The binder covers a surface of strands, loops and a short helix on the FAD-binding domain of human cytochrome b5 reductase 4. It is a 66-residue minibinder that lays its second and third helices against this target. All structures and changes in binding described here are computed, not measured.

Target sequence: LYYRKCQLISKEDVTHDTRLFCLMLPPSTHLQVPIGQHVYLKLPITGTEIVKPYTPVSGSLLSEFKEPVLPNNKYIYFLIKIYPTGLFTPELDRLQIGDFVSVSSPEGNFKIS

Starting binder: MTEEEFAKLSERQKELLDRLLGEFGKALAASAEDSGSDDEEERRQDVEETAEIVRPWIIKVLLKSQ

A model of the two together, with the target as the first chain:
Amino acid sequence: LYYRKCQLISKEDVTHDTRLFCLMLPPSTHLQVPIGQHVYLKLPITGTEIVKPYTPVSGSLLSEFKEPVLPNNKYIYFLIKIYPTGLFTPELDRLQIGDFVSVSSPEGNFKIS
Amino acid sequence: MTEEEFAKLSERQKELLDRLLGEFGKALAASAEDSGSDDEEERRQDVEETAEIVRPWIIKVLLKSQ
Repeated sequence: LYYRKCQLISKEDVTHDTRLFCLMLPPSTHLQVPIGQHVYLKLPITGTEIVKPYTPVSGSLLSEFKEPVLPNNKYIYFLIKIYPTGLFTPELDRLQIGDFVSVSSPEGNFKIS
Repeated sequence: MTEEEFAKLSERQKELLDRLLGEFGKALAASAEDSGSDDEEERRQDVEETAEIVRPWIIKVLLKSQ
């Protein structure tokens, strides 16, 4: 899988344990996630790299809901609940603004009858 | 959060709320895999409960955009 490093630019507390993460794609990067597909997030955890699939929230839907930061910048949003005993989500929550997260190209098959 | 705040949304904002809740539910389902639970019904209930807590936040954000 092809990964790109995306910078965490905001981490908003939606609830006490649910966050809206906004990641900024590298310059000149285009990443569109079709409906029914997901991306993988990769973090270095305990001396290894852990990879988990996540479905981003539509950026176009969010722009009707929240003011966009830059119209032409590519942002990708994830709504993530943090499970304190989990293997992955607590590490996502430890990220600071300005840190990087590796994000894959979209993957998955939407089954059409 | 009360029905009063929901009633202040325009019809367009009510449609947007429904669409956002649908997308947020799918996103939350991915996080629920990290819960450690092998019980699919328990994970689904957790997602539904979380979405109910998130719903007031969405309504508040929409009202600010008026």

Each mutant is built on and compared with the reference, the best design so far. Substitutions are always in the binder and carry forward only when a mutant becomes the reference.

Should we worry that p.Arg12Lys with p.Phe24Leu harms binding?

Prediction: Yes, binding worsens greatly. Binder Phe24, in the second helix, rests against target Val57, Leu62 and Leu79, whereas leucine reaches only Leu79 and may underfill this hydrophobic patch. Binder position 12 also loses its faint contact with target Glu64, so either substitution could contribute.

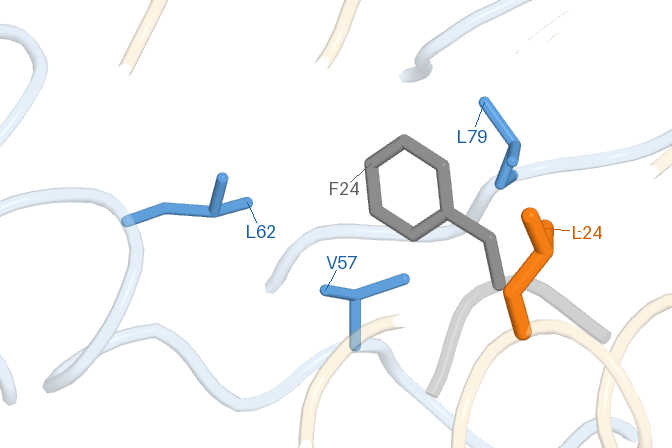
The p.Phe24Leu site, with the old side chain gray, the new one orange, and target Val57, Leu62 and Leu79 blue. In every panel, a dashed line is a polar contact in that particular model; the description keeps to bonds found in a majority of the models.

What do p.Ala27Ser and p.Val61Thr do to binding?

Prediction: They weaken it. Binder Ala27 only grazes the target, while serine hydrogen-bonds to the backbone of target Thr55 and Leu79. In the third helix, binder Thr61 keeps valine's contact with target Phe65 and adds Lys66. The new bonds may not repay the cost of removing water from a hydroxyl.

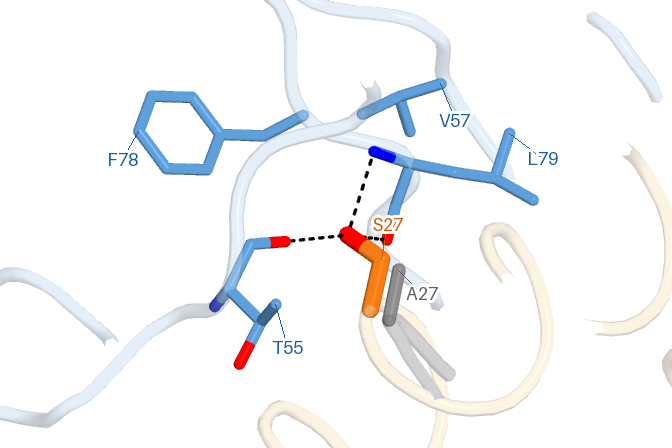
The p.Ala27Ser site beside target Thr55, Val57, Phe78 and Leu79.

If the binder carried p.Glu23Gln and p.Val61Thr, would binding get stronger?

Prediction: No, it would stay about the same. Like glutamate, binder Gln23 hydrogen-bonds to the target's Ser58 backbone and touches its Leu61, suggesting that the charge is dispensable. Binder Thr61, similar in shape to valine, still meets target Phe65.

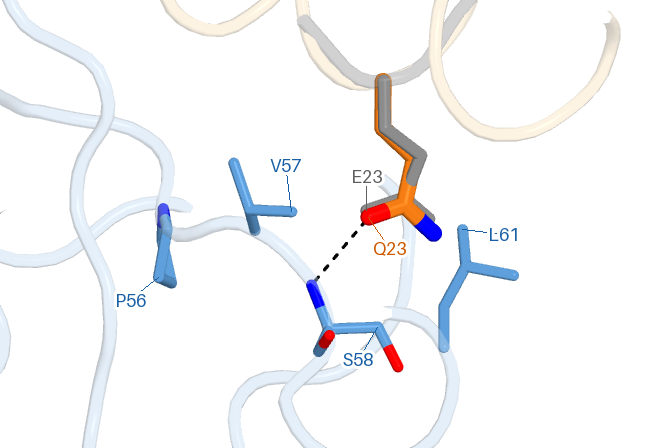
The p.Glu23Gln site with target Pro56, Val57, Ser58 and Leu61.

With p.Arg12Leu, p.Leu28Met and p.Ser31Lys, does the binder hold on any differently?

Prediction: Yes, it holds far less well, and no reliable pose emerges. In the reference, binder Leu28 touches target Leu79, and binder Ser31 hydrogen-bonds to the backbone of target Lys81. A long, positive lysine might crowd or repel that neighbour, although its effect is not isolated.

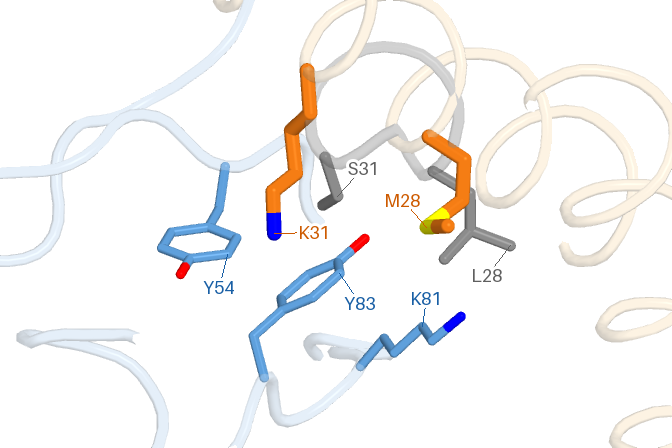
Overlaid binders at p.Ser31Lys and p.Leu28Met, with target Tyr54, Lys81 and Tyr83.

Is p.Phe24Tyr with p.Ser35Phe a good or bad idea for binding?

Prediction: A bad idea, as binding drops sharply. Binder Tyr24 keeps target Val57 and Leu79 but loses Leu62, perhaps because a hydroxyl suits this oily patch poorly. Binder Phe35 touches target Tyr83 as serine did, and its share of the loss is unknown.

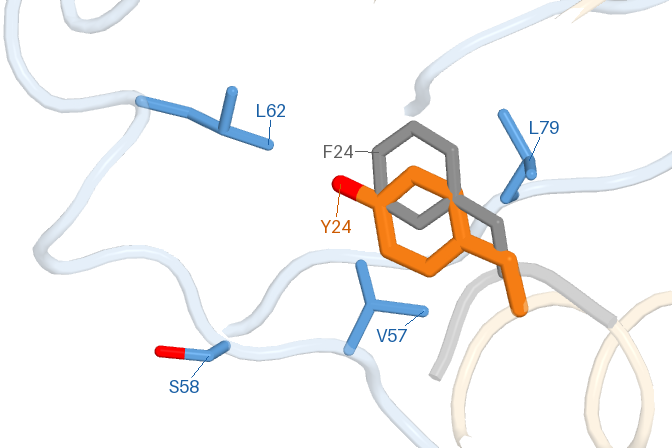
The p.Phe24Tyr site among target Val57, Ser58, Leu62 and Leu79.

Do p.Asp34Ala and p.Ile58Ala weaken or strengthen binding?

Prediction: They strengthen it, and this mutant becomes the reference. Binder Asp34 hydrogen-bonds to the backbone of target Leu87, Phe88 and Thr89. Alanine instead lies against target Lys52 and Tyr54, bonding to Lys52 through its own backbone. Binder position 58 still touches target Phe65 despite shrinking. Avoiding a partly buried charge may outweigh the lost bonds, but either substitution could be responsible.

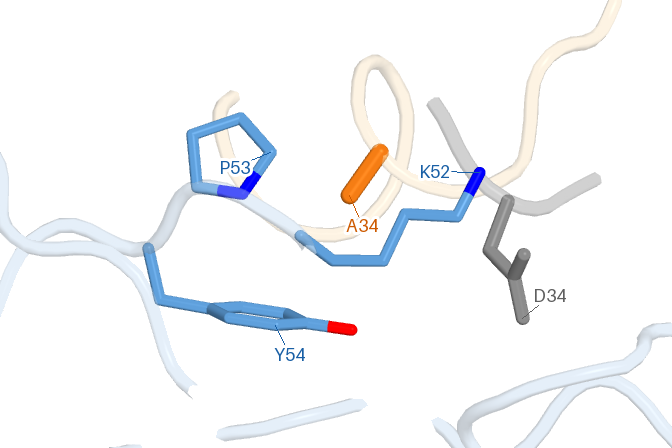
Overlaid binders at p.Asp34Ala, with target Lys52, Pro53 and Tyr54.

Is there reason to fear for binding with p.Glu23Asp and p.Ala58Met?

Prediction: Yes, it becomes much worse, and the binder cannot be placed reliably. Aspartate may be too short to reach the target's Ser58 backbone as glutamate does, or methionine may fit poorly where alanine meets target Phe65.

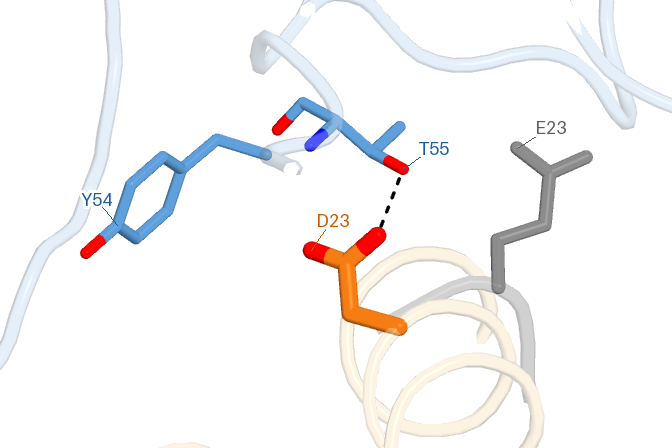
Overlaid binders at p.Glu23Asp, with target Tyr54 and Thr55.

What effect do p.Glu23Gln, p.Val61Thr and p.Ser65Arg have?

Prediction: Nothing notable; binding holds steady. Binder Gln23 and Thr61 preserve contacts with target Ser58 and Phe65, respectively. Binder Ser65 has no stable partner, whereas arginine hydrogen-bonds to the target backbone from Ser63 to Phe65 and forms a salt bridge with target Glu67. The contacts do not explain why no gain follows.

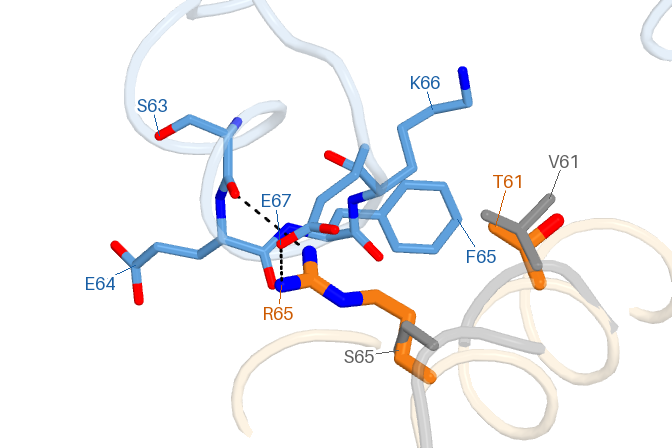
The p.Ser65Arg and p.Val61Thr sites along target Ser63 to Glu67.

Would a binder carrying p.Ala34Ser and p.Pro56Ala bind more strongly?

Prediction: No, it would bind far more weakly, with no dependable pose. Serine adds polarity where binder Ala34 sits against target Lys52 and Tyr54, which may be costly. Binder Pro56 has no lasting target contact, though replacing it could alter the third helix.

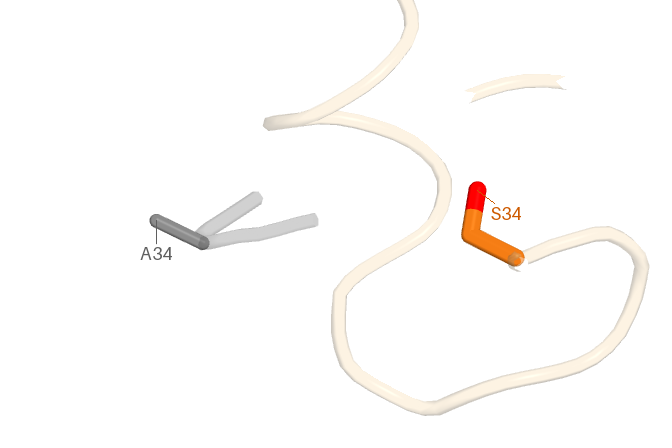
Overlaid binders at p.Ala34Ser, with no target residue near enough to draw.

If we swap in p.Ile53Lys, p.Val61Thr and p.Ser65Asn, does the binder's hold change?

Prediction: Yes, it loosens greatly, and the pose is uncertain. Lysine puts a charge where binder Ile53 rests on target Thr15, a plausible penalty. Binder Thr61 has appeared in neutral mutants, but asparagine at the previously unengaged position 65 cannot be cleared.

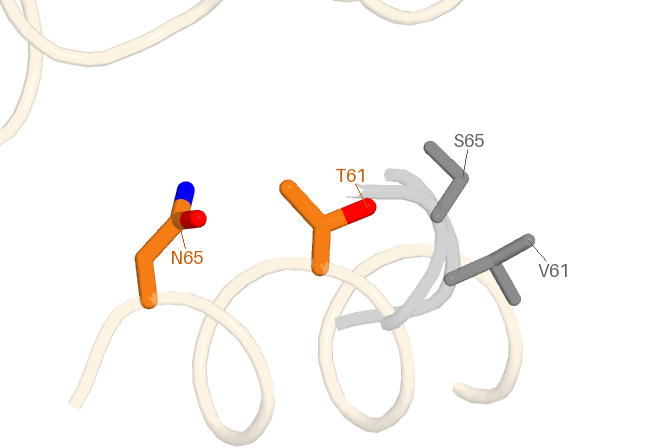
Overlaid binders at p.Val61Thr and p.Ser65Asn, with no target residue in drawing range.

Are p.Glu23Thr, p.Trp57Phe and p.Ala58Leu good or bad for binding?

Prediction: Bad; binding falls steeply, leaving no trustworthy pose. Binder Trp57 spans target Glu12, Val14 and Phe65, and a smaller ring may cover less of them. Threonine may also miss the target's Ser58 backbone, while leucine changes the shape offered to target Phe65.

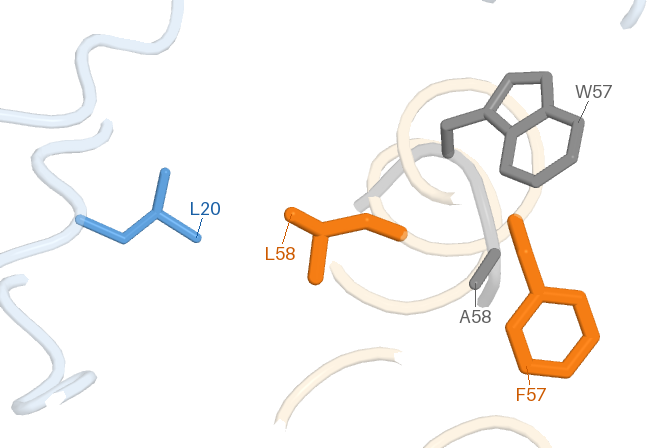
Overlaid binders at p.Trp57Phe and p.Ala58Leu, with target Leu20.

Does p.Arg19Leu with p.Ser35Tyr weaken or strengthen binding?

Prediction: Neither; it is about the same. Binder Leu19 touches target Leu61 as arginine does. Binder Tyr35 keeps serine's contact with target Tyr83, reaches Gly86 and hydrogen-bonds to Thr85, yet the wider coverage brings no evident net benefit.

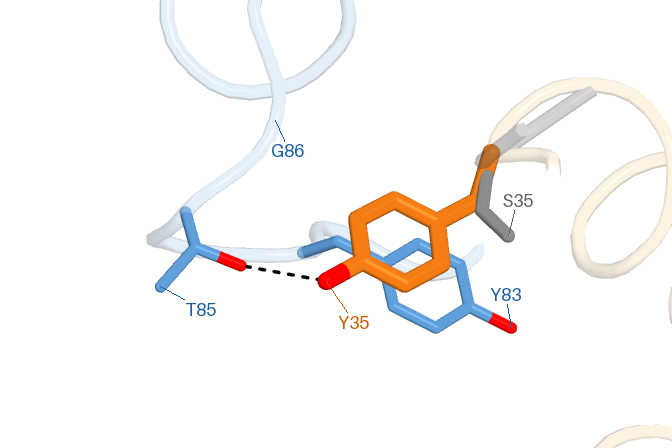
The p.Ser35Tyr site beside target Tyr83, Thr85 and Gly86.

Should we be concerned about p.Glu23Gln, p.Ala27Ser and p.Ile53Lys together?

Prediction: Yes, binding worsens greatly and the pose shifts. Binder position 23 trades its bond to target Ser58 for contact with Thr55, whose backbone also bonds to binder Ser27. Binder Lys53 only brushes target Thr15 and His16. New polar groups at formerly nonpolar positions may favor a poorer placement.

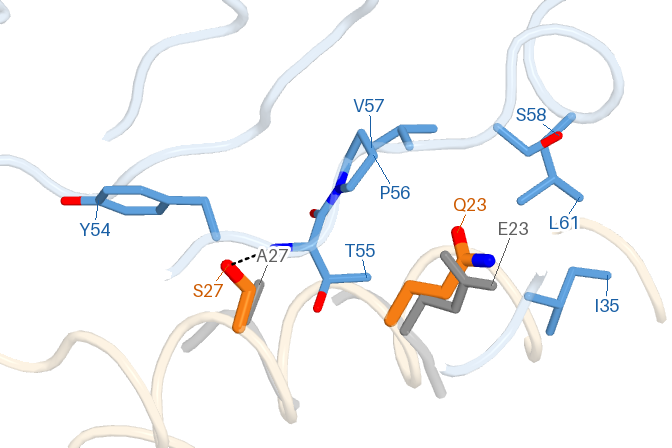
Overlaid binders at p.Glu23Gln and p.Ala27Ser, with target Ile35, Tyr54 to Ser58, and Leu61.

What happens to binding with p.Glu23Gln, p.Ala30Met and p.Ser65Arg?

Prediction: It strengthens slightly, making this mutant the reference. Binder Ala30 touches target Tyr54 and Thr55, while the longer methionine lies across target His38, Pro53 and Tyr54. Binder Gln23 keeps the bond to target Ser58, and binder Arg65 adds a salt bridge to target Glu67. Those two substitutions gave no gain alongside p.Val61Thr, which hints at useful methionine packing without isolating it.

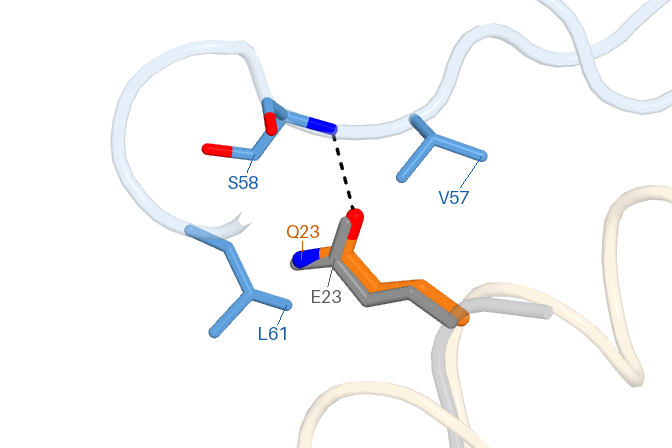
The p.Glu23Gln site with target Val57, Ser58 and Leu61.

Would p.Ala27Ser and p.Arg65Gln make binding stronger?

Prediction: No, much weaker, and the binder moves. Neutral Gln65 in the binder retains target Phe65 and Lys66 but loses the salt bridge to Glu67. Binder Ser27 again bonds to the target's Thr55 backbone, while binder Leu16 leaves target Glu64 and Phe65. Every mutant with this serine fares worse, which casts suspicion on it, although it never appears alone.

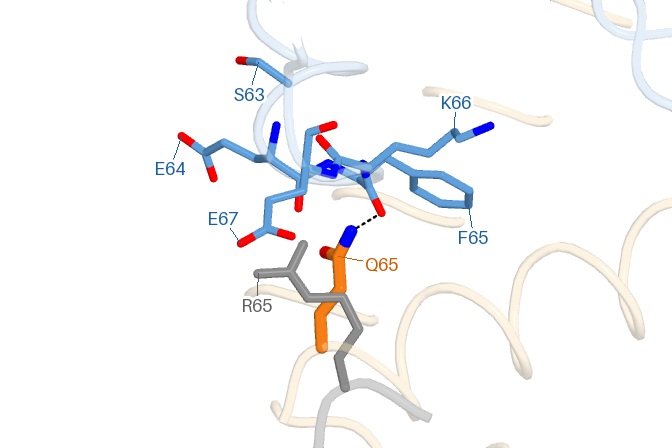
The p.Arg65Gln site along target Ser63 to Glu67.

Does the binder hold on differently with p.Asp18Gly, p.Lys26Ala and p.Ile53Pro?

Prediction: Yes, its hold is far poorer, and no convincing pose is found. Binder Asp18 and Lys26 have no consistent target partners, while binder Ile53 meets target Thr15. Glycine and proline both tend to destabilize helices, so the damage may lie in the binder's fold.

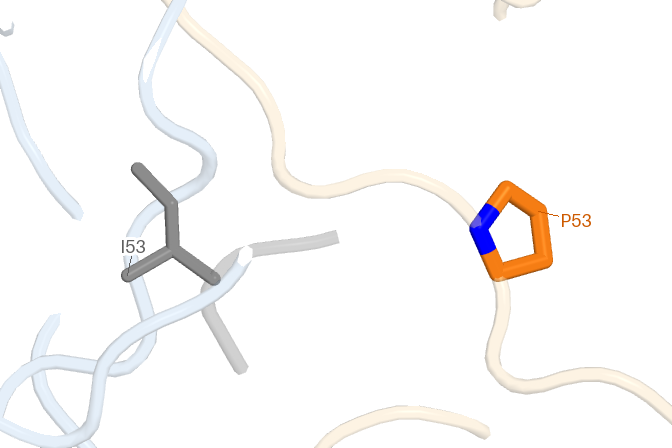
Overlaid binders at p.Ile53Pro, with no target residue close enough to show.

Is combining p.Glu33Leu, p.Pro56Ala and p.Val61Thr a good or bad idea?

Prediction: A good one; affinity rises slightly, and this mutant becomes the reference. Binder positions 33 and 56 make no sustained target contact before or after. Binder Thr61 keeps target Phe65 but drops Lys66, and binder Arg65 loses its salt bridge. These contacts do not explain the gain, though replacing proline might steady the third helix.

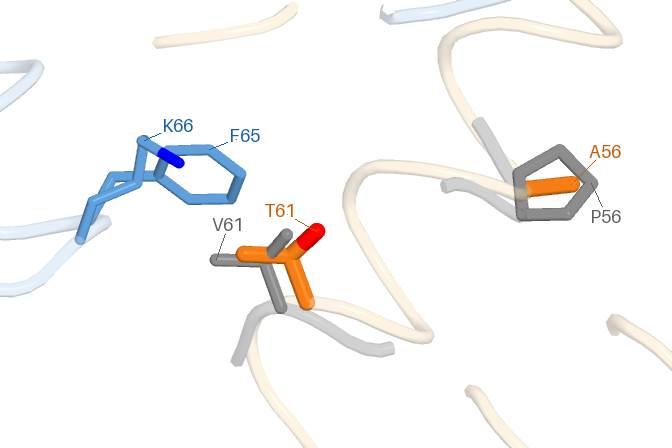
The p.Val61Thr and p.Pro56Ala sites, with target Phe65 and Lys66.

This mutant is the best overall and is predicted to bind far better than the start. It carries p.Glu23Gln, p.Ala30Met, p.Glu33Leu, p.Asp34Ala, p.Pro56Ala, p.Ile58Ala, p.Val61Thr and p.Ser65Arg.

Final binder: MTEEEFAKLSERQKELLDRLLGQFGKALAMSALASGSDDEEERRQDVEETAEIVRAWAIKTLLKRQ

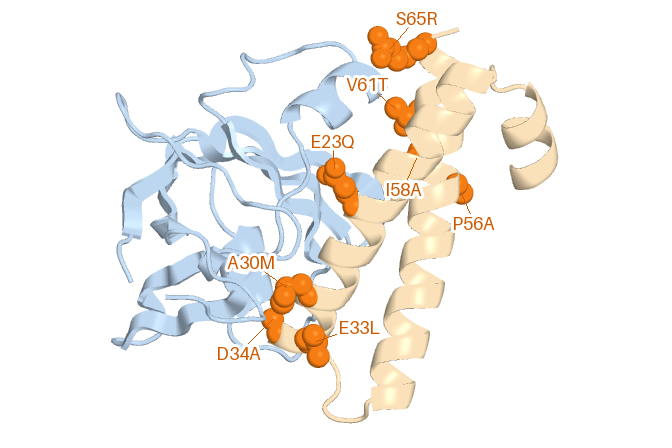
The final complex, with the target pale blue, the binder pale orange and substituted side chains as orange spheres.

For this target, the predictions favor a hydrophobic core of contacts. Binder Leu16, Leu20, Phe24 and Leu28 cover target Val57, Leu61, Leu62, Phe65 and Leu79. Binder Ile53, Val54 and Trp57 cover target Val14 and Thr15, and binder Trp57, Ala58, Thr61 and Leu62 gather around target Phe65.

Around this core, they favor glutamine or glutamate at binder position 23, long enough to reach the target's Ser58 backbone. As parts of combinations, they favor binder Met30 and Ala34 against the target strand around Pro53, and binder Arg65 along the target backbone near Lys66. The best design also has binder Arg12 and Arg19 paired with target Glu64, and binder Asp46 and Thr50 bonded to target Lys81.

The predictions disfavor mutants that replace binder Phe24, Ile53 or Trp57, shorten side chain 23, put serine at 27 or 34 or lysine at 31, or introduce helix breakers. Each of these cautions rests on substitutions made together with others.